# Nanobody substitutions against UPF0102 protein BN491_01312

The target was UPF0102 protein BN491_01312 from Eubacteriales.

Target sequence: MERLNIENGSKQQRIGARGERLARLYLRLHGYRILQRNYRVAHKEIDIIAKKGSTVAFVEVKTALDSKELPPMLRVGSAKRANMAYAAKYFAANYRQKAVYYRFDIIEVILSEHKIRHIENAFTI

Starting nanobody, numbered sequentially: QVQLQESGGGLVQAGGSLRLSCVASGRTFSGFLNVWFRQAPGKERKFVAAILEDDTLYAESVKGRFTISRDNAKNTVHLQMNSLKPEDTAVYYCHSRELDSENSYWGKGTQVTVSS

Predicted starting complex, target first:
């Protein structure tokens, strides 16, 4: 009998954290500047806020170990979208840059394959 | 100021291996994104591999054949290149970017030539 519960919890935290690091690395390689990571307002969180040119992207990172089975559909449920919108509106109100466009993106990271898919404009609020 | 110097290039037969090194002087690589690029004659400079802390990314054309690594104690980034092909022939450049700043640095490049 193995002690997997504690290690699995810690493993899931490490998996998520690695996915977010790889997503930030991917964004930097593609010309984005990282403005914030793990941005929180009133217990609502955005994984990455990044800027390229005049566009600010609010990014949700989805990490999976393996894509041999089709990954779950890349969905951000209505509650998660509302939470991100709340935090995004707060960020935008305090981000005093002119002529800035805002966008919600998803980055999917498949760790075992080192694959990253960036889905721009993944949803709207 | 940071200066980068590449070494380890040369002529090698297809299927062979080379190990490139990039040594920084002036400051440590801690907190830097380190990247290898390559440029074949008449072509644009292309991404090869990147490392930030323990995280790595590779161009699709080199996955499984090339390995980027970093030795922070020696301020050195390496690119181990195995199973080399003639299309890997290029000048290889070391590039370093300081996180969350505009500071970046380029090496002068090292030639890699893969003969068939």
């Amino acid at each position: 009998m193995e002690r997997l519960n504690i290690e699995n919890g810690s493993k899931q935290q490490r998996i998520g954290a690695r996915g977010e690091r790889l997503a930030r690395l991917y964004l930097r390689l593609h010309g984005y500047r990282i403005l914030q990571r793990n941005y929180r307002v009133a217990h609502k969180e955005i994984d990455i806020i990044a800027k390229k040119g005049s566009t600010v992207a609010f990014v949700e990172v989805k990490t999976a170990l393996d894509s041999k089975e089709l990954p779950p559909m890349l969905r951000v449920g209505s509650a998660k979208r509302a939470n991100m919108a709340y935090a995004a509106k707060y960020f935008a109100a305090n981000y005093r840059q002119k002529a800035v466009y805002y966008r919600f993106d998803i980055i999917e990271v498949i760790l075992s394959e080192h694959k990253i898919r960036h889905i721009e404009n993944a949803f709207t609020i | 100021q940071v200066q980068l110097q590449e070494s380890g290039g040369g002529l090698v037969q297809a299927g062979g291996s080379l190990r490139l090194s990039c040594v920084a002087s002036g400051r440590t690589f801690s907190g830097f994104l380190n990247v290898w690029f390559r440029q074949a004659p008449g072509k644009e400079r292309k991404f090869v591999a990147a490392i930030l802390e323990d995280d790595t990314l590779y161009a699709e054309s080199v996955k499984g054949r090339f390995t980027i690594s970093r030795d922070n104690a020696k301020n050195t980034v390496h690119l181990q290149m195995n199973s080399l092909k003639p299309e890997d022939t290029a000048v290889y450049y070391c590039h370093s970017r300081e996180l969350d700043s505009e500071n970046s640095y380029w090496g002068k490049g090292t030639q890699v030539t893969v003969s068939s």

All structures and binding outcomes were predicted, and none was measured.

## 1. L57->E and R97->K

L57->E in CDR2 and R97->K in CDR3 were examined together, and predicted binding was diminished. Neither design could be placed reliably on the target, so contacts offered no explanation. The starting nanobody remained the current lead.

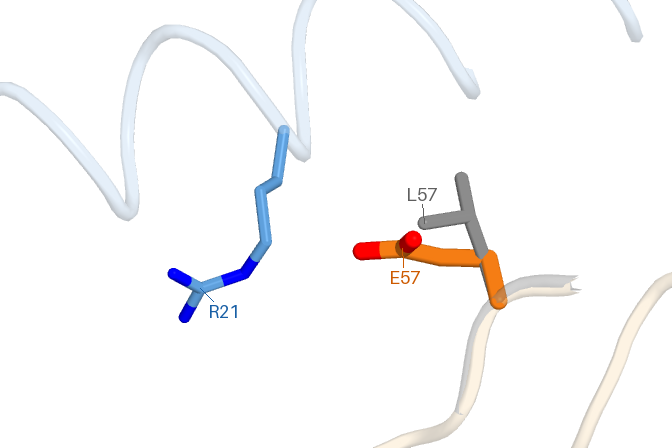
L57->E near target R21, with the old binder overlaid on the new pose (old side chain gray, new orange, target blue). Only one of the repeated predictions is pictured each time, with dashes for its possible hydrogen bonds; only those that persist from model to model count as bonds in the text.

## 2. D55->G

Modeling suggested that, upon D55->G in CDR2, the binder lost affinity. The substitution removed a negative charge, but with both poses uncertain, the cause was unclear. It was not kept.

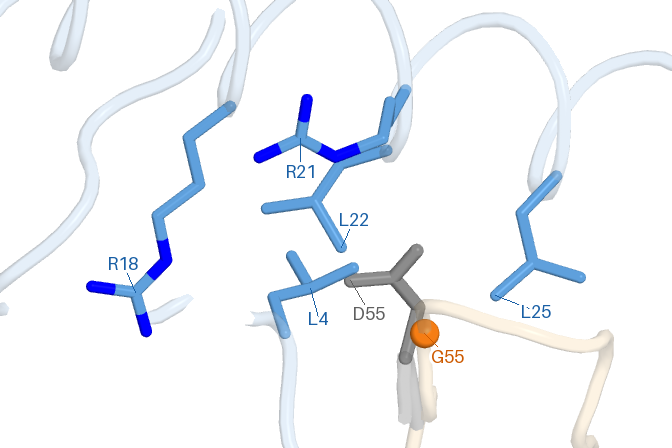
D55->G with target R18, R21, L22 and L25.

## 3. G31->N and L52->D

Judged against the current lead, G31->N in CDR1 with L52->D in CDR2 conferred greatly improved predicted binding. A well-defined pose emerged, in which binder D52 rested against target L25 and formed a salt bridge with R28 on the same helix. Binder N31 made no consistent contact. The aspartate, offering a charge that leucine lacked, was the likelier contributor, though neither substitution was tested alone. This mutant became the current lead.

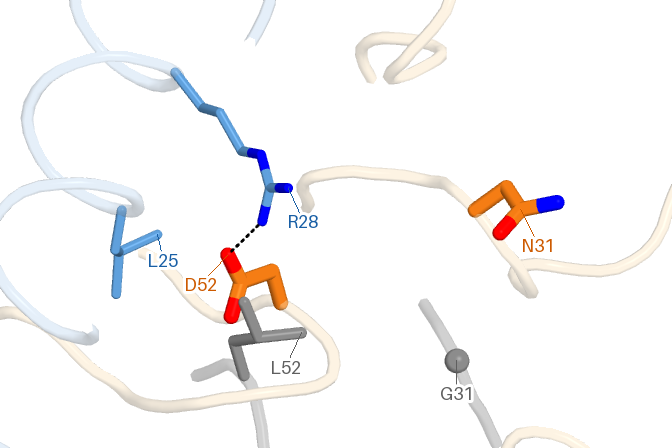
L52->D and G31->N with target L25 and R28.

## 4. D55->I and T56->L

Our model suggested that D55->I with T56->L in CDR2 severely hindered recognition. Binder D55 had lain against target R18 and L22 and formed salt bridges with R18 and R21, while binder T56 only grazed target L22 and L25. The mutant had no reliable pose, perhaps because hydrophobic bulk suited the nearby arginines poorly.

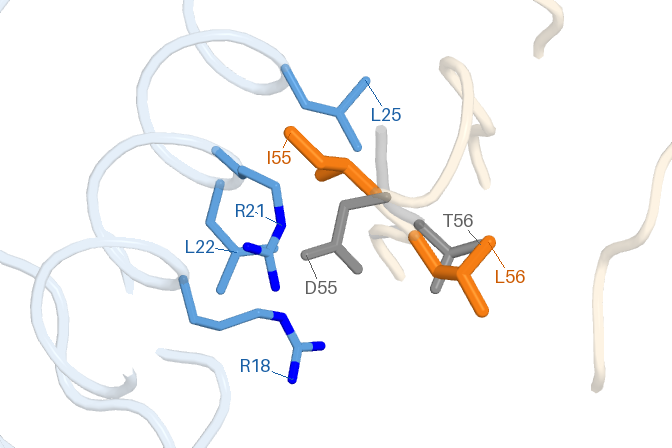
D55->I and T56->L overlaid on the earlier pose, with target R18, R21, L22 and L25.

## 5. D54->P and T56->I

D54->P and T56->I were examined in CDR2, and predicted binding fell sharply. Binder D54 had touched target R21 and paired with the charges of R24, R28 and R37. The mutant's placement was uncertain. Proline removed the carboxylate and may have distorted the loop, although T56->I could also have contributed.

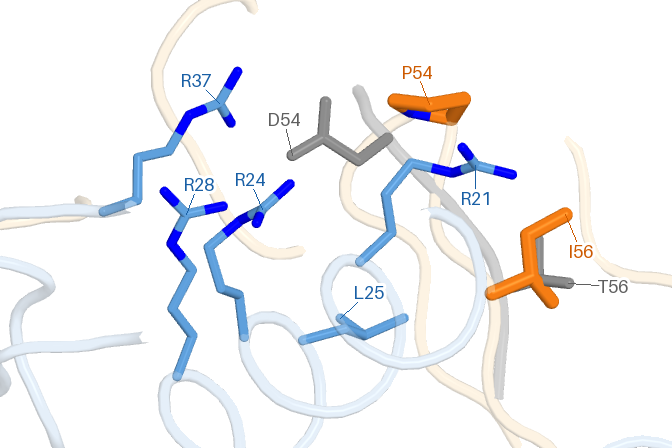
D54->P and T56->I overlaid on the earlier pose, with target R21, R24, R28 and R37.

## 6. L33->K and L99->I

Modeling suggested that, upon L33->K in CDR1 and L99->I in CDR3, the binder lost much of its affinity. Both leucines had packed against target R28, and no dependable pose survived their replacement. Lysine may have repelled that arginine, or isoleucine's branching may have spoiled the fit.

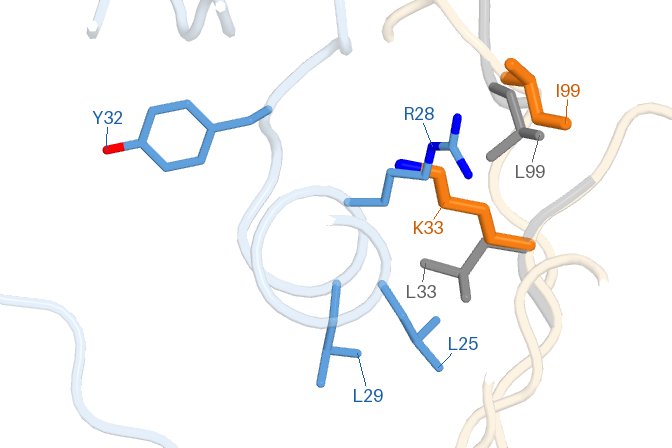
L33->K and L99->I overlaid on the earlier pose, with target L25, R28, L29 and Y32.

## 7. D52->S and D54->E

Against the current lead, D52->S with D54->E conferred far weaker predicted binding. Both CDR2 aspartates had formed salt bridges with target R28, whereas the mutant lacked a settled pose. Serine removed a charge, and the longer glutamate may have misplaced the other.

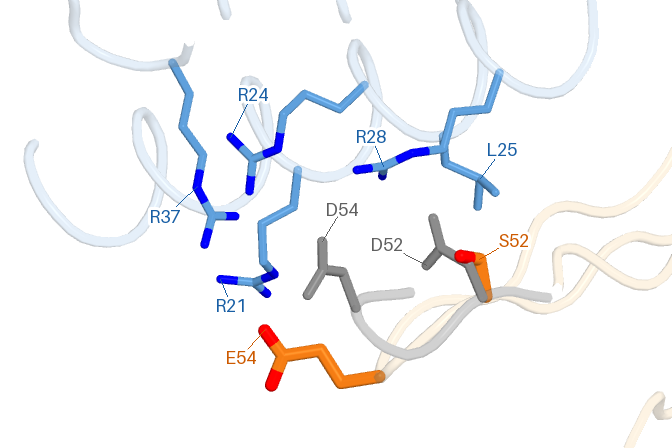
D52->S and D54->E with target R21, R24, L25, R28 and R37.

## 8. D55->Y and L57->M

Our model suggested that D55->Y with L57->M in CDR2 strongly hindered recognition. Binder L57 had sat on a hydrophobic patch of target L25, Y26 and I116, and binder D55 had paired with target R18 and R21. The pose became unreliable, possibly through tyrosine's bulk or methionine's different shape.

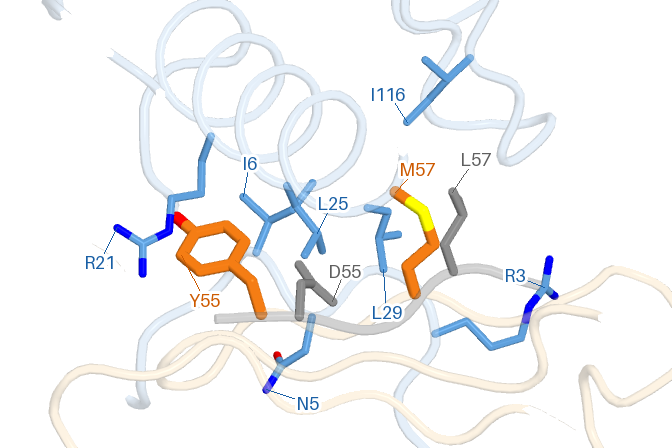
D55->Y and L57->M with target residues including R21, L25, L29 and I116.

## 9. D52->E and L99->E

D52->E in CDR2 and L99->E in CDR3 were examined, and computed binding was greatly diminished. Both original residues had contacted target R28, but the mutant could not be placed with confidence. Extra negative charge near that arginine was apparently no substitute for side chains that fitted.

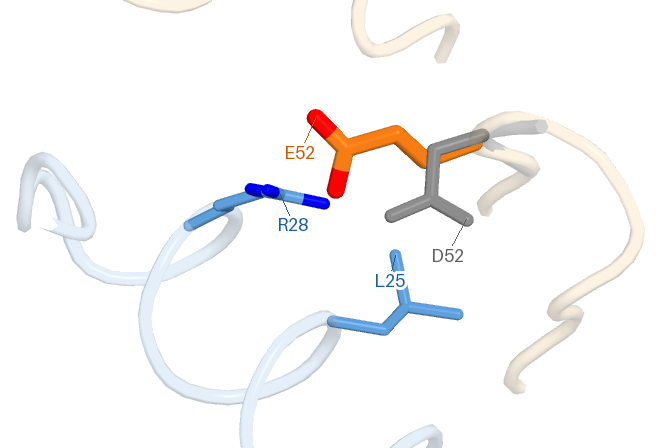
D52->E overlaid on the earlier pose, with target L25 and R28.

## 10. E102->M

Modeling suggested that, upon E102->M in CDR3, the binder gained affinity. The glutamate had made no lasting contact, whereas methionine lay against G31 in a target loop. A flexible, nonpolar side chain plausibly suited the backbone exposed at this glycine. This mutant became the current lead.

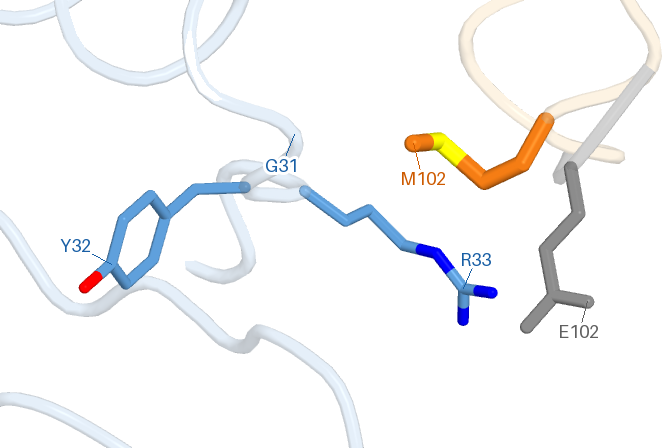
E102->M with target G31, Y32 and R33.

## 11. D55->G and D100->E

Judged against the current lead, D55->G in CDR2 with D100->E in CDR3 conferred improved predicted binding. Glycine gave up the salt bridges to target R18 and R21 and only brushed L25, while binder D54 gained packing against target R24. Binder residue 100 skimmed target R33 both before and after.

Glycine may have let CDR2 settle differently, but the contacts did not clearly explain the gain. D55->G alone had hurt the starting nanobody, so either the changed background or D100->E mattered. Both substitutions were carried forward.

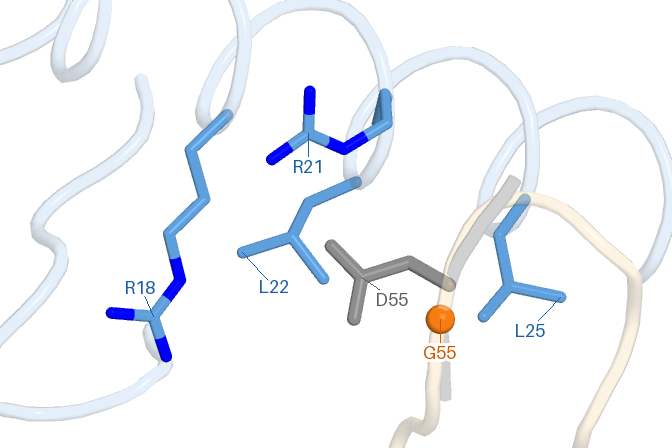
D55->G with target R18, R21, L22 and L25.

## 12. L57->Y

Our model suggested that L57->Y in CDR2 hindered recognition. Tyrosine kept contact with target L25 but traded Y26 and I116 for R21 and L22. Binder D52 lost its packing against target L25, and binder D54 lost its packing against target R24 and its salt bridge to R28.

New contacts, from binder L33 to target L25 and L29 and a hydrogen bond from binder E60 to target H114, did not compensate. The ring probably fitted the leucine's site poorly and shifted the interface.

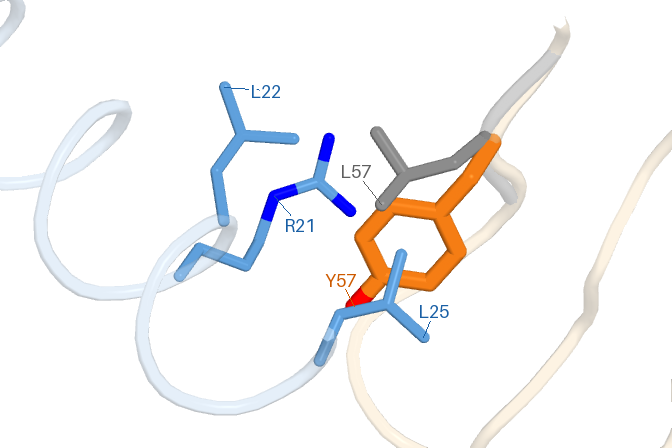
L57->Y with target R21, L22 and L25, the old binder overlaid on the new pose.

## 13. V35->F and D54->N

V35->F in CDR1 and D54->N in CDR2 were examined, and predicted binding dropped steeply. Binder V35 had rested on target L29, and binder D54 had formed salt bridges with target R24 and R28. No trustworthy pose remained, which could have reflected added bulk, lost charge or both.

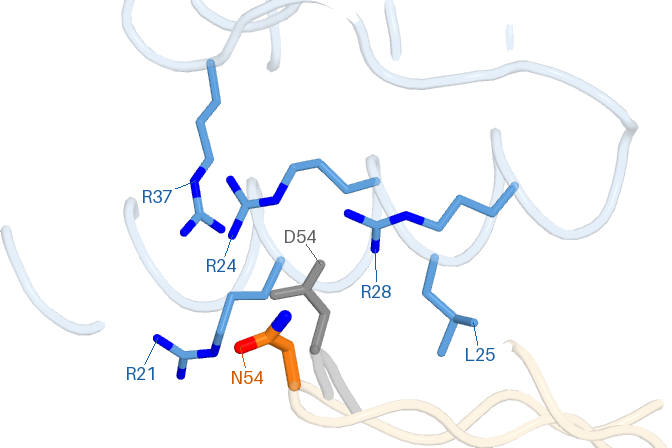
D54->N overlaid on the earlier pose, with target R21, R24, R28 and R37.

## 14. V35->L and D52->L

Modeling suggested that, upon V35->L and D52->L, the binder suffered a large loss of affinity. The first enlarged the side chain facing target L29, and the second removed a charged partner of target R28. Placement was again uncertain, as it had been with the original L52, consistent with an anchoring role for aspartate without proving it.

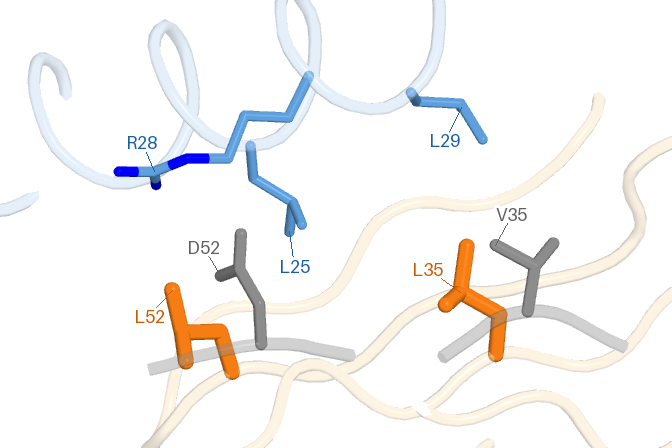
V35->L and D52->L with target L25, R28 and L29.

## 15. R97->S

Against the current lead, R97->S in CDR3 conferred much weaker predicted binding. Binder R97 had donated a hydrogen bond to the backbone of target R28. Serine was probably too short to reach it, and this substitution alone left the pose unresolved.

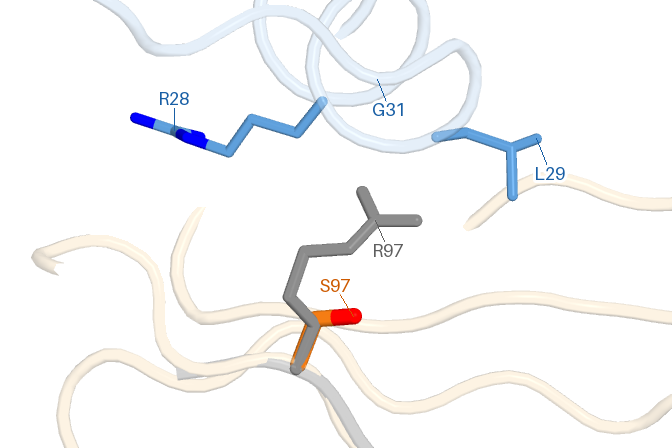
R97->S overlaid on the earlier pose, with target R28, L29 and G31.

## 16. D52->H and R97->D

Our model suggested that D52->H with R97->D greatly hindered recognition. The original residues had held target R28 by its side chain and backbone, respectively. Histidine lacked the negative charge and aspartate the hydrogen-bond donor, which may explain why no convincing pose was found.

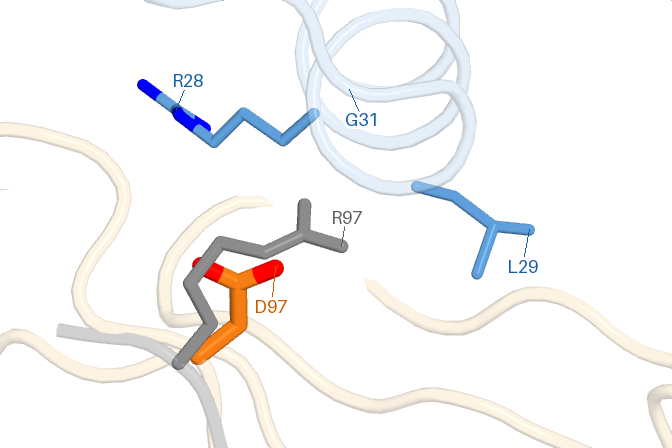
R97->D overlaid on the earlier pose, with target R28, L29 and G31.

## 17. D52->N and D54->S

D52->N and D54->S were examined in CDR2, and modeled binding was severely diminished. The aspartates had together supplied salt bridges to target R24 and R28. Their neutral replacements gave no secure pose, suggesting that polarity without charge was insufficient.

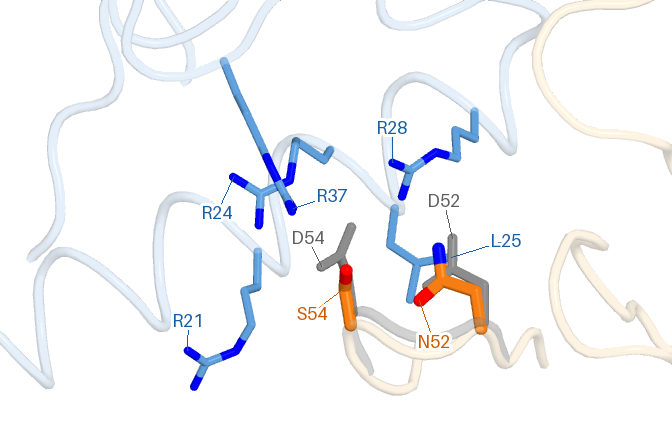
D52->N and D54->S overlaid on the earlier pose, with target R21, R24, L25 and R28.

## 18. V35->F

Modeling suggested that, upon V35->F alone in CDR1, the binder lost a great deal of affinity. Valine had fitted against target L29, whereas phenylalanine left the pose uncertain, probably through crowding. This substitution could therefore have sufficed for the loss in mutant 13.

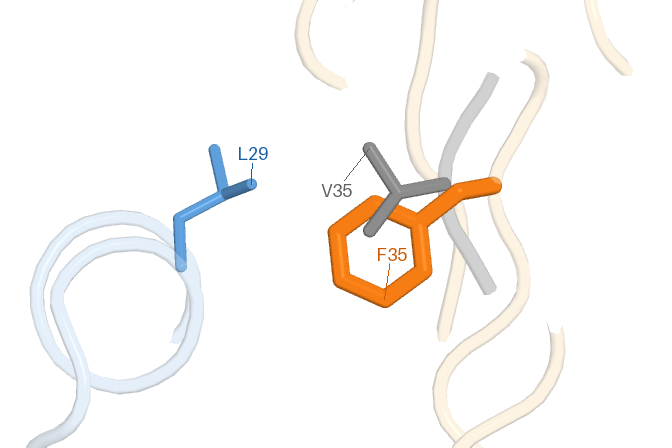
V35->F with target L29.

## The final design and what the target favored

Mutant 11 was the best design overall, with far better predicted binding than the start. It carried G31->N, L52->D, D55->G, D100->E and E102->M.

Final sequence: QVQLQESGGGLVQAGGSLRLSCVASGRTFSNFLNVWFRQAPGKERKFVAAIDEDGTLYAESVKGRFTISRDNAKNTVHLQMNSLKPEDTAVYYCHSRELESMNSYWGKGTQVTVSS

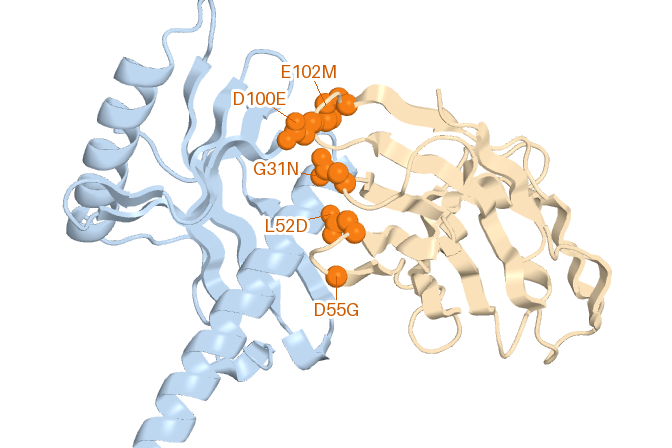
The final complex, with the target pale blue, the binder pale orange and side chains that differ from the start as orange spheres.

The predictions favored a binder that matched both the arginines and the leucines of the target helix spanning R21 to L29. Short acidic side chains at binder positions 52 and 54 paired with target R28, and the latter also with R24. Binder L33 and L99 packed against that same R28, while the long hydrogen-bond donor R97 reached its backbone.

Hydrophobic contacts lay alongside. Binder V35 and framework F47 covered target L29, and binder L57 met target L25, Y26 and I116. At the edges, framework K63 hydrogen-bonded to the backbone of target E113 and H114. Methionine was preferred to glutamate at binder position 102, which lay against target R33 in the final complex. Salt bridges from binder position 55 were dispensable in this background, where glycine was accepted.

The predictions most directly disfavored aromatic bulk at binder positions 35 and 57, and shortening R97 to serine. Every mutant that replaced D52 or D54, even with glutamate, also fared far worse, though each carried a second substitution, so the predictions favored keeping both aspartates.